# Fitting an antibody Fv to a DUF3806 domain

How do you bind a surface that mixes greasy side chains, acidic groups and exposed backbone? This site on a DUF3806 domain-containing protein from Cellulomonas offered a strand edge, a helical face and a histidine-bearing tail, so a binder had to cover nonpolar patches without stranding polar groups.

Target sequence: MQVEPLNAAELVWAAQHREIISGLCAGTVDTQTLGDLFDRVQAIWLQSEVQDRTDPESLVHAFGVSLGDLVAQRVPALLWGSAPGDGSAELVLTHPQVDLVVFPVAAVAQAWGEAPVGWVAQYVDEASTGALEIIAGAHQPH

Starting Fv: VH: EVQLQESGPSLVKPSQTLSLTCSVTGDSVSEGYRSWIRKFPGNKLEYMGYITSSGLVYYHPSLKSRISITRDTSKNQHYLQLSSVTTEDTATYYCANDDDGYWGEGTLVTVSA VL: DIVLTQSPATLSVTPGDSVSLSCRASQSVSTDLHWYQQKSHESPRLLIKYASELESGIPSRFSGSGSGTDFTLSINSVETEDFGMYFCQQGLELPTTFGGGTKLEIK

Predicted structure:
Amino acid sequence: MQVEPLNAAELVWAAQHREIISGLCAGTVDTQTLGDLFDRVQAIWLQSEVQDRTDPESLVHAFGVSLGDLVAQRVPALLWGSAPGDGSAELVLTHPQVDLVVFPVAAVAQAWGEAPVGWVAQYVDEASTGALEIIAGAHQPH
Amino acid sequence: EVQLQESGPSLVKPSQTLSLTCSVTGDSVSEGYRSWIRKFPGNKLEYMGYITSSGLVYYHPSLKSRISITRDTSKNQHYLQLSSVTTEDTATYYCANDDDGYWGEGTLVTVSA
Amino acid sequence: DIVLTQSPATLSVTPGDSVSLSCRASQSVSTDLHWYQQKSHESPRLLIKYASELESGIPSRFSGSGSGTDFTLSINSVETEDFGMYFCQQGLELPTTFGGGTKLEIK
């Protein structure tokens, strides 16, 4: 997998999706506030009948970008990049020297509608811990 | 009761992409470290990379540009893609759970013109 | 990369013999060294983790010892089902690596 630096359109796209989250949060965006927002928005979406549910794509993208930002805050060596995909590029986090990739947008897409309460905090902890292990050159399965 | 089963084509032409599926039963693919290992003719084993519970992926440095490891938690599967294969990629490919040391049965993939 | 060298490459024994298989690391792996068995037409099976911890369900005739760079897998009174390949693996550093294997065969 080859990951490229974000181009101008991708930077704007990411900024636009950060603004969605900022507009929905009543304050600073952090693990607690993003987690609380995620749990509430998912619960509201699930309350609709399946046939009446709106397409969650914009929300999935918005939560994914903010989720990746939280991981990068905990692991500052990680940088946003673009992974080639069929159709559109996928935004990922990667490291300039070490061969790791974090997929925060895909993680939200996969969890959407099935994530337990507190999923955001668990994800941030697990992804950042795993990335730090790889950066240190360690492999520590339990 | 835990089972890992590799599936995919047994013959791939040079320059094509090798695609394999690991189907997991009796365990959740979203837990632990899910890895791919290959055994070359002559019994040499190479650890190719892994995906974690959070979807974090590690790739062996020699494969980074050619390898992709992904998963689908709704199907309880994880996947290997290896692009631009050559005859040197002929091997038996295994999926594994690094946490428990369980490996699948393995699938032989031959790269031949 | 950490290189693991296993010796001997082949070990021919009669059932009932006791044997030792060696794995030497090119640099210290502390106790992060694991042993696998692979019989013909089977998947690898974890026997020993962390140099000396016997995996659940593995017969007590198997034991492991060592730390740092020199490790040993011992089989007390080899049984007919024990013949096959034995691999060591280090898990301390990425990329995790394997030894070249020891073939345990009937004399």
């Amino acid at each position: 997998m080859q990951v490229e630096p974000l181009n101008a359109a991708e930077l704007v796209w990411a900024a636009q999706h950060r603004e969605i989250i900022s507009g929905l949060c009543a304050g600073t965006v952090d693990t607690q506030t993003l987690g609380d927002l995620f749990d509430r928005v998912q619960a509201i979406w699930l309350q609709s009948e399946v046939q009446d549910r709106t397409d969650p794509e914009s929300l999935v993208h918005a939560f994914g970008v903010s989720l990746g930002d939280l991981v990068a805050q905990r692991v500052p060596a990680l940088l946003w990049g673009s992974a080639p995909g069929d159709g559109s590029a996928e935004l990922v986090l990667t490291h300039p020297q070490v061969d790791l990739v974090v997929f925060p947008v895909a993680a939200v897409a996969q969890a959407w509608g099935e994530a337990p309460v507190g999923w955001v905090a668990q994800y941030v902890d697990e992804a950042s811990t795993g990335a730090l292990e790889i950066i240190a050159g360690a492999h520590q399965p339990h | 009761e835990v089972q890992l089963q590799e599936s995919g084509p047994s013959l791939v032409k040079p320059s094509q992409t090798l695609s394999l599926t690991c189907s997991v039963t009796g365990d959740s693919v979203s837990e632990g470290y899910r890895s791919w290992i290959r055994k070359f003719p002559g019994n040499k084993l190479e650890y190719m990379g892994y995906i974690t519970s959070s979807g974090l992926v590690y790739y062996h440095p020699s494969l980074k540009s050619r390898i992709s490891i992904t998963r689908d938690t709704s199907k309880n599967q994880h996947y290997l893609q290896l692009s631009s294969v050559t005859t040197e990629d002929t091997a038996t490919y295994y999926c594994a759970n690094d946490d428990d040391g369980y490996w699948g049965e393995g699938t032989l993939v031959t790269v031949s013109a | 990369d950490i290189v693991l060298t296993q010796s001997p490459a082949t070990l021919s024994v009669t059932p009932g013999d006791s044997v030792s298989l060696s794995c030497r690391a090119s640099q210290s792996v502390s106790t992060d060294l694991h042993w696998y068995q692979q019989k013909s037409h089977e998947s690898p099976r974890l026997l020993i983790k962390y140099a000396s911890e016997l995996e659940s369900g593995i017969p007590s005739r198997f034991s492991g010892s060592g730390s740092g760079t020199d490790f040993t897998l011992s089989i007390n009174s080899v049984e007919t089902e024990d013949f096959g390949m034995y691999f060591c693996q280090q898990g301390l550093e990425l990329p995790t690596t394997f030894g070249g294997g020891t073939k345990l065969e009937i004399k």

All structures and outcomes here came from computation, and none was checked by experiment. Numbering is sequential along each chain, and residues without a heavy-chain or light-chain label belong to the target.

## 1. Heavy-chain D99N; light-chain L92N, E93S

Heavy-chain Asp99 hydrogen-bonded to the backbone of target His142, while both light-chain residues grazed the tail around Gly137. With these changes, predicted binding improved greatly, and the mutant became the running best.

Heavy-chain Asn99 kept a bond to His142, rested on Pro141 and bonded to its backbone. The light-chain contacts stayed marginal. Shedding negative charge near an acidic target may also have helped, though no change was tested alone.

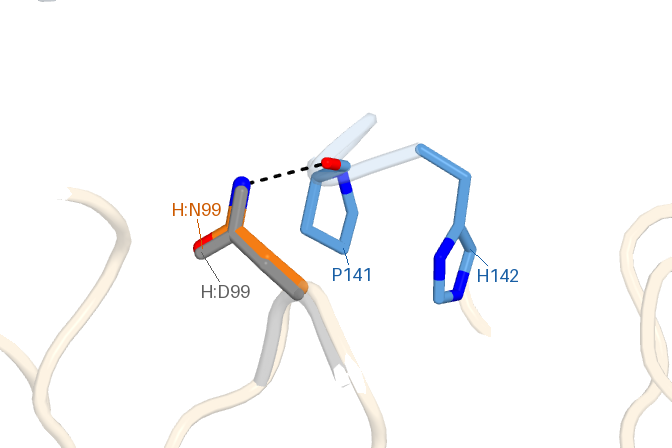
Heavy-chain D99N by target Pro141 and His142, with the old side chain gray, the new one orange and target residues blue. Dashes in these pictures mark polar contacts in a single prediction; a bond that most other predictions lack is treated as absent in the text.

## 2. Heavy-chain S54G, Y58L, D98R; light-chain L94I

Heavy-chain Ser54 lay against target Tyr123 and Ala127, and heavy-chain Asp98 bonded to His139. Heavy-chain Tyr58 and light-chain Leu94 both covered Ile134. The prediction flagged a large affinity loss, so the changes were dropped.

No reliable pose emerged. Arginine may have been a poor partner for His139, but any of the changes could have contributed.

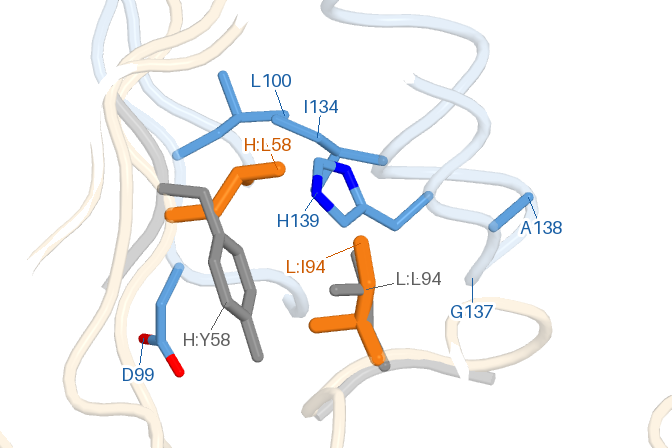
Light-chain L94I and heavy-chain Y58L, overlaid on the earlier pose near target Leu100, Ile134 and His139.

## 3. Heavy-chain D98Y; light-chain H34T, Y50N

Heavy-chain Asp98 held target His139 and Pro141. Light-chain His34 brushed His142, and light-chain Tyr50 leaned on it while bonding to Gln140. This mutant was predicted to bind far more loosely than the running best.

Heavy-chain Tyr98 touched His139 and His142 without the hydrogen bond, and both light-chain replacements lost contact. Ring packing apparently could not make up for the polar interactions.

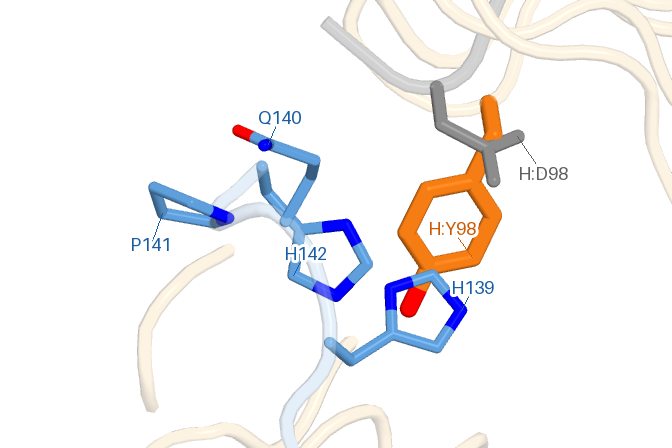
Heavy-chain D98Y beside the target stretch from His139 to His142.

## 4. Heavy-chain S53W, Y58D, Y59H, D98T

On the heavy chain, Ser53 bonded to target Glu126, Tyr58 covered target Ile134, Tyr59 paired backbones with target Asp99, and Asp98 held target His139. Predicted affinity stood far below that of the running best.

The complex could not be modelled confidently. A bulky ring at a small polar position and a charge beside Ile134 were both plausible causes.

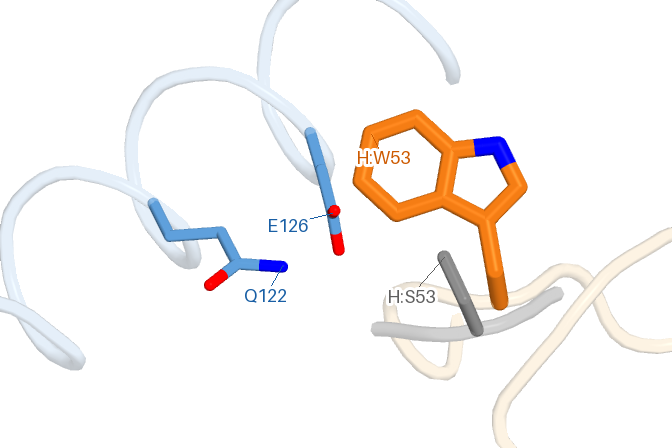
Heavy-chain S53W, overlaid on the earlier pose near target Gln122 and Glu126.

## 5. Heavy-chain S54A, G55V; light-chain G91L, T96V

Heavy-chain Ser54 sat on target Tyr123 and Ala127, and heavy-chain Gly55 only skimmed Val101 and Phe103. Light-chain Gly91 grazed the tail, while light-chain Thr96 had no steady partner. When these changes went in, predicted binding improved, making this the running best.

Heavy-chain Ala54 bonded through its backbone to Tyr123. Heavy-chain Val55 paired backbones with Phe103 and packed against it and Ala107. Light-chain Leu91 and Val96 both reached His139. Filling gaps with modest nonpolar groups probably outweighed the bonds lost from heavy-chain Tyr47 and Asn99 to the tail.

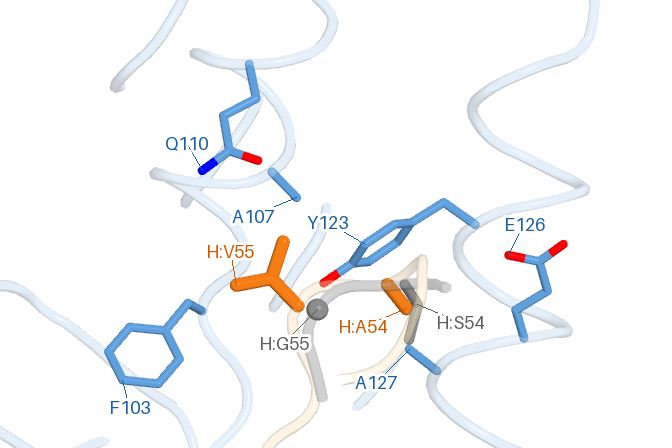
Heavy-chain S54A and G55V among target Phe103, Ala107, Tyr123, Glu126 and Ala127.

## 6. Heavy-chain Y33L, V55S, Y59D; light-chain Y50F

Heavy-chain Tyr33 bonded to target Glu133 and lay along the tail, heavy-chain Val55 and Tyr59 paired with target backbone, and light-chain Tyr50 bonded to His142. A large affinity loss was predicted.

No trustworthy pose remained to inspect. Removing hydrogen-bonding tyrosine hydroxyls may have mattered, as may placing an acid near target Asp99.

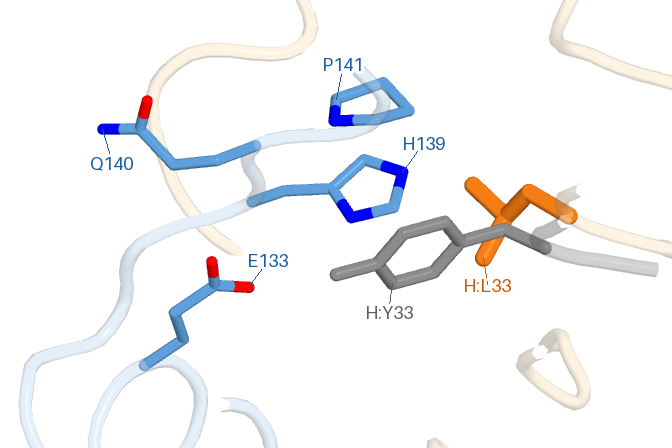
Heavy-chain Y33L, overlaid on the earlier pose by target Glu133, His139, Gln140 and Pro141.

## 7. Heavy-chain Y50T, A54V, Y59R; light-chain S93Q

Heavy-chain Tyr50 spanned target Ile134 and His139, heavy-chain Ala54 met the helix at Tyr123, and heavy-chain Tyr59 paired with target Asp99. Light-chain Ser93 grazed Gly137. The mutant was modelled as a looser binder than the running best.

Heavy-chain Arg59 gained a salt bridge to target Asp99, and heavy-chain Val54 kept alanine's contacts. However, heavy-chain Thr50 touched nothing steadily, and bonds to Glu126 and Glu133 disappeared. Those losses likely outweighed the new charge pair.

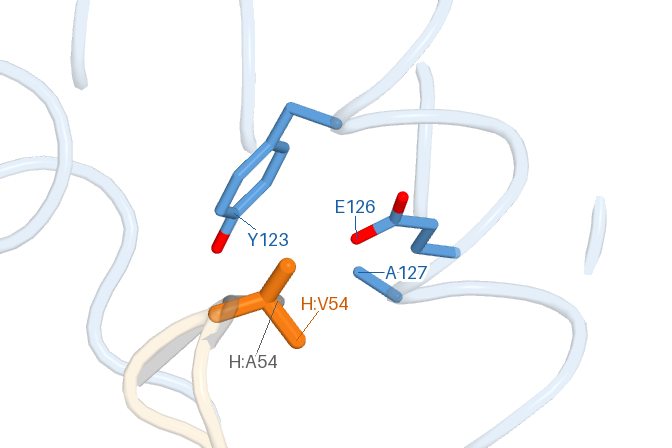
Heavy-chain A54V against target Tyr123, Glu126 and Ala127.

## 8. Heavy-chain V55A, L56V, N99T; light-chain E55Q

Heavy-chain Val55 covered target Phe103 and Ala107, heavy-chain Leu56 nestled among Leu100, Gly130, Ala131 and Ile134, and heavy-chain Asn99 touched Pro141. Light-chain Glu55 had no steady contact. Computed affinity fell below that of the running best.

Heavy-chain Ala55 kept only its backbone bond, and heavy-chain Val56 shifted toward Val102 and Ala127, leaving Leu100 and Ile134. Shorter side chains probably underfilled the patch, despite a new bond from heavy-chain Thr99 to Pro141.

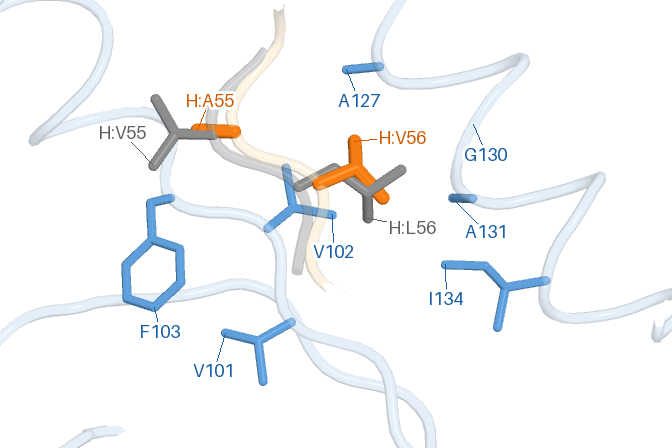
Heavy-chain L56V and V55A near target Val102, Phe103, Ala127, Gly130 and Ile134.

## 9. Heavy-chain V57F; light-chain D32Y, Y50S, L94K

Heavy-chain Val57 paired backbones with target Val101. Light-chain Asp32 had no steady partner, light-chain Tyr50 held His142, and light-chain Leu94 packed from Ile134 to His139. Together these changes sharply weakened predicted binding.

Light-chain Lys94 formed a salt bridge with Glu133 but left Ile134, and light-chain Tyr32 gained Gln140 while light-chain Ser50 lost His142. Backbone bonds to Val101 and Phe103 both vanished, suggesting that the strand pairing had been disturbed.

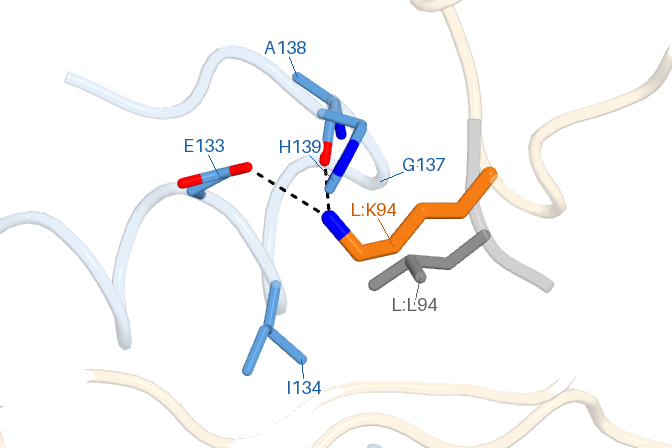
Light-chain L94K near target Glu133, Ile134, Gly137, Ala138 and His139.

## 10. Heavy-chain V55Y; light-chain L91P, L94Y

Heavy-chain Val55 sat on target Phe103 and Ala107. Light-chain Leu91 and Leu94 both pressed on His139. The prediction pointed to an affinity loss.

Heavy-chain Tyr55 reached further, to Ala106 and Gln110, but neither light-chain replacement packed on His139, and the Glu133 bond was lost. The extra helix contact apparently did not pay for a looser hold on the tail.

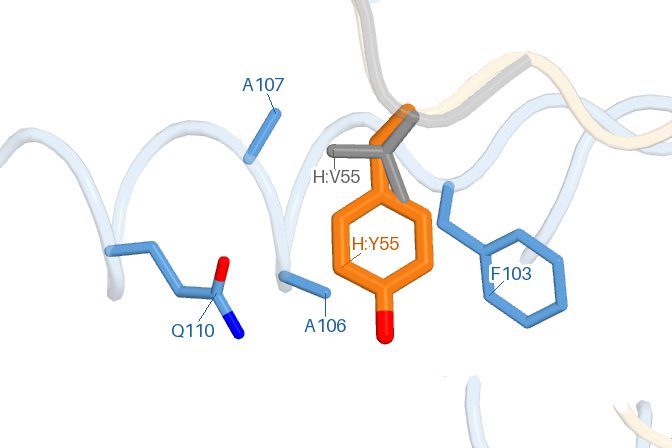
Heavy-chain V55Y beside target Phe103, Ala106, Ala107 and Gln110.

## 11. Heavy-chain S53F, L56R; light-chain S93T, L94F

Heavy-chain Ser53 bonded to target Glu126, and light-chain Ser93 skimmed Gly137. Heavy-chain Leu56 and light-chain Leu94 shared Ile134. This mutant was expected to bind far more loosely than the running best.

Its placement was uncertain. Arginine in a nonpolar pocket was one suspect, and phenylalanine's inability to bond to Glu126 was another.

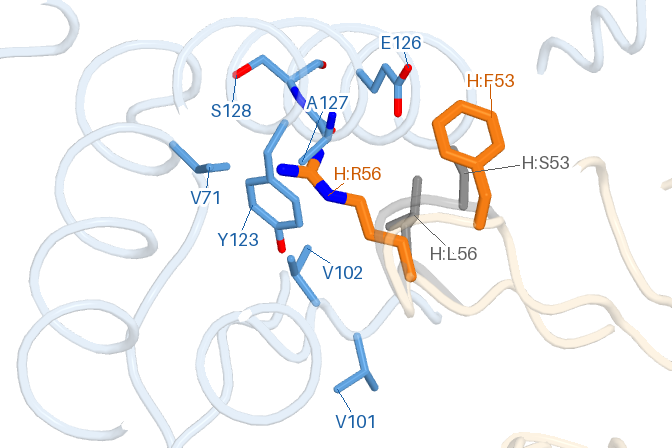
Heavy-chain L56R and S53F, overlaid on the earlier pose near target Val102, Tyr123, Glu126 and Ala127.

## 12. Heavy-chain Y33I, A54L; light-chain L94I

Heavy-chain Tyr33 linked target Glu133 to the tail, heavy-chain Ala54 sat against the helix, and light-chain Leu94 covered Ile134 and the tail. Modelled affinity stood well below that of the running best.

Heavy-chain Ile33 retained only Gln140, and light-chain Ile94 lost Ala138. Heavy-chain Leu54 found no new partners, while bonds to Glu126 and His139 broke nearby. Losing the ring and crowding the helix may both have hurt.

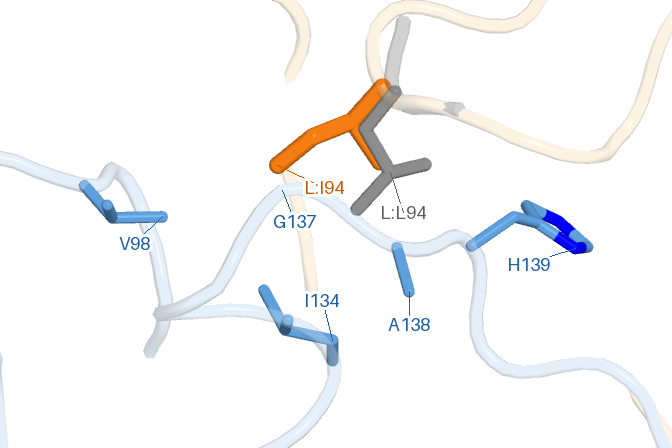
Light-chain L94I near target Val98, Ile134, Gly137, Ala138 and His139.

## 13. Heavy-chain D98Q; light-chain L91F, L94I

All three original residues touched target His139, heavy-chain Asp98 through a hydrogen bond. With these changes in place, predicted binding was greatly weakened.

Heavy-chain Gln98 lost steady contact, light-chain Phe91 kept only Pro141, and light-chain Ile94 again missed Ala138. Heavy-chain Tyr33 also released Glu133 and His139. The cluster around this histidine seemed to depend on closely matched shapes.

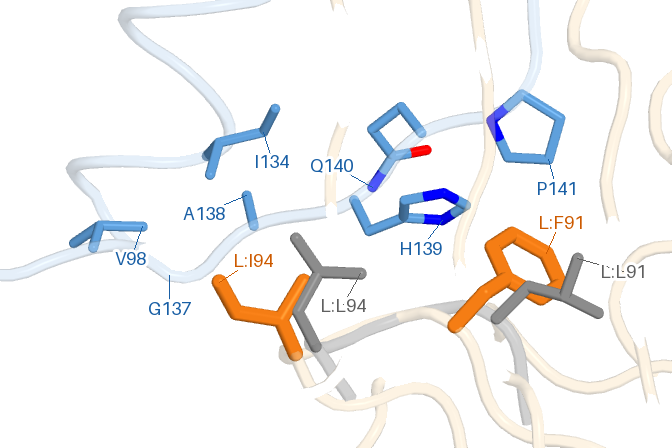
Light-chain L94I and L91F around target Ile134, His139 and Pro141.

## 14. Heavy-chain Y33W; light-chain N92T, S93I, V96Q

Heavy-chain Tyr33 bonded to target Glu133. Light-chain Asn92 paired backbones with His139, light-chain Ser93 grazed Gly137, and light-chain Val96 packed on His139. The calculation flagged an affinity loss.

Heavy-chain Trp33 preserved the tail packing but not the Glu133 bond. Light-chain Thr92 kept its backbone bond, light-chain Gln96 hardly reached His139, and heavy-chain Asp98 stopped bonding to it. A ring alone probably could not do tyrosine's whole job.

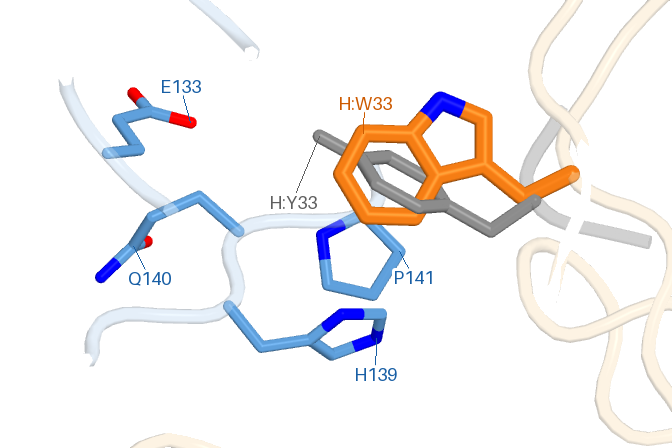
Heavy-chain Y33W by target Glu133, His139, Gln140 and Pro141.

## 15. Heavy-chain Y59D, N99S; light-chain S93R, L94V

Heavy-chain Tyr59 paired with target Asp99, and heavy-chain Asn99 rested on Pro141. Light-chain Ser93 brushed Gly137, while light-chain Leu94 reached Ile134. The mutant was predicted to be a much looser binder than the running best.

Light-chain Arg93 bonded to the Ala136 and Gly137 backbone, and heavy-chain Asp59 to that of Met1. Yet light-chain Val94 missed Ile134, heavy-chain Ser99 barely met Pro141, and the Glu133 bond went. Added peripheral bonds seemed a poor trade for central contacts.

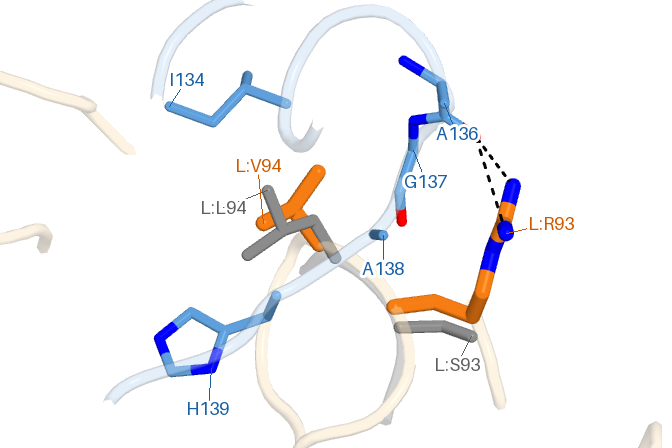
Light-chain L94V and S93R near target Ile134, Ala136, Gly137 and His139.

## 16. Heavy-chain Y50K, V57T; light-chain Y50H

Heavy-chain Tyr50 covered target Ile134 and His139, heavy-chain Val57 lay along Val101 and Phe103, and light-chain Tyr50 held His142. Predicted affinity came out below that of the running best.

Both heavy-chain replacements kept their partners, and heavy-chain Lys50 added a bond to His139. Light-chain His50 lost His142. That loss, or the cost of burying polar groups, may explain the drop, but the contacts did not settle it.

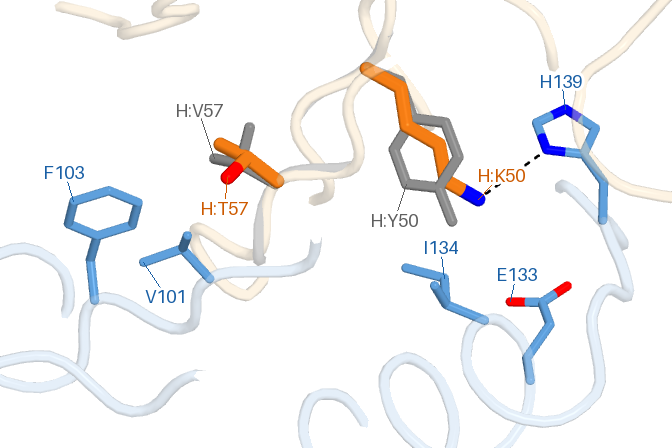
Heavy-chain V57T and Y50K near target Val101, Phe103, Ile134 and His139.

## 17. Heavy-chain A54W, Y59N; light-chain S93Q, L94K

Heavy-chain Ala54 fitted against target Tyr123, Glu126 and Ala127, and heavy-chain Tyr59 paired with target Asp99. Light-chain Ser93 grazed the tail, where light-chain Leu94 packed closely. Introducing these changes weakened predicted binding substantially.

The pose shifted. Heavy-chain Trp54 lay on Ala107 and Tyr123, heavy-chain Asn59 and light-chain Gln93 lost contact, and light-chain Lys94 only brushed His139. The tryptophan may have been too large for the original fit.

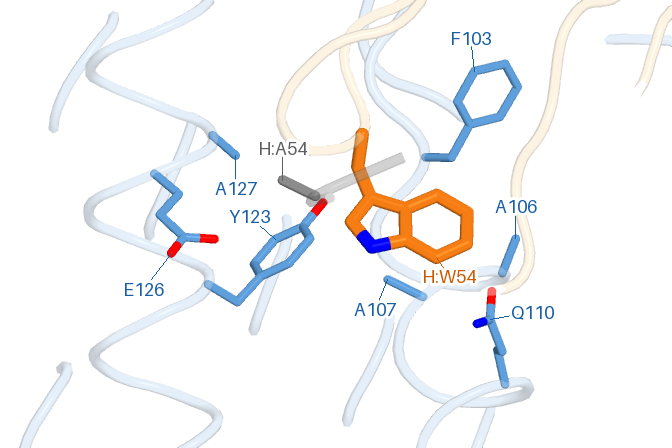
Heavy-chain A54W among target Phe103, Ala107, Tyr123, Glu126 and Ala127.

## What this target wants from a binder

Mutant 5 was the overall best, with a confidently modelled interface and predicted binding far above the start. It carried heavy-chain S54A, G55V and D99N with light-chain G91L, L92N, E93S and T96V.

Final Fv: VH: EVQLQESGPSLVKPSQTLSLTCSVTGDSVSEGYRSWIRKFPGNKLEYMGYITSAVLVYYHPSLKSRISITRDTSKNQHYLQLSSVTTEDTATYYCANDNDGYWGEGTLVTVSA VL: DIVLTQSPATLSVTPGDSVSLSCRASQSVSTDLHWYQQKSHESPRLLIKYASELESGIPSRFSGSGSGTDFTLSINSVETEDFGMYFCQQLNSLPVTFGGGTKLEIK

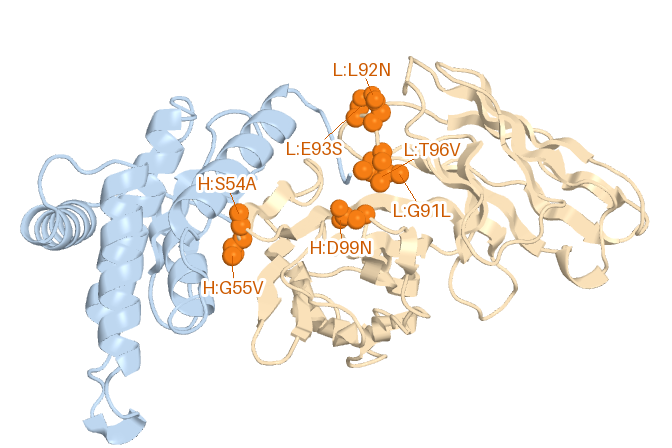
The final complex, with the target pale blue, the binder pale orange and side chains that differ from the start as orange spheres.

Because changes came in groups, preferences at single positions remain inferences. Along the target's strand and helix, the predictions favored heavy-chain Ser53 for bonding to Glu126, a small Ala54, and medium aliphatic Val55, Leu56 and Val57. They also favored intact backbone pairing with target Asp99, Val101 and Phe103, and heavy-chain Tyr50 and Tyr58 over Ile134.

At the tail, they favored surrounding His139 with heavy-chain Asp98 and Tyr33, the latter also bonding to Glu133, and with nonpolar light-chain Leu91, Leu94 and Val96. Neutral heavy-chain Asn99 suited Pro141, and light-chain Tyr50 suited His142.

The predictions argued against bulk at heavy-chain positions 53 and 54, charges in the nonpolar patch, and replacing heavy-chain Tyr33, heavy-chain Asp98 or light-chain Leu94. New salt bridges and peripheral bonds did not rescue mutants that gave up those central contacts.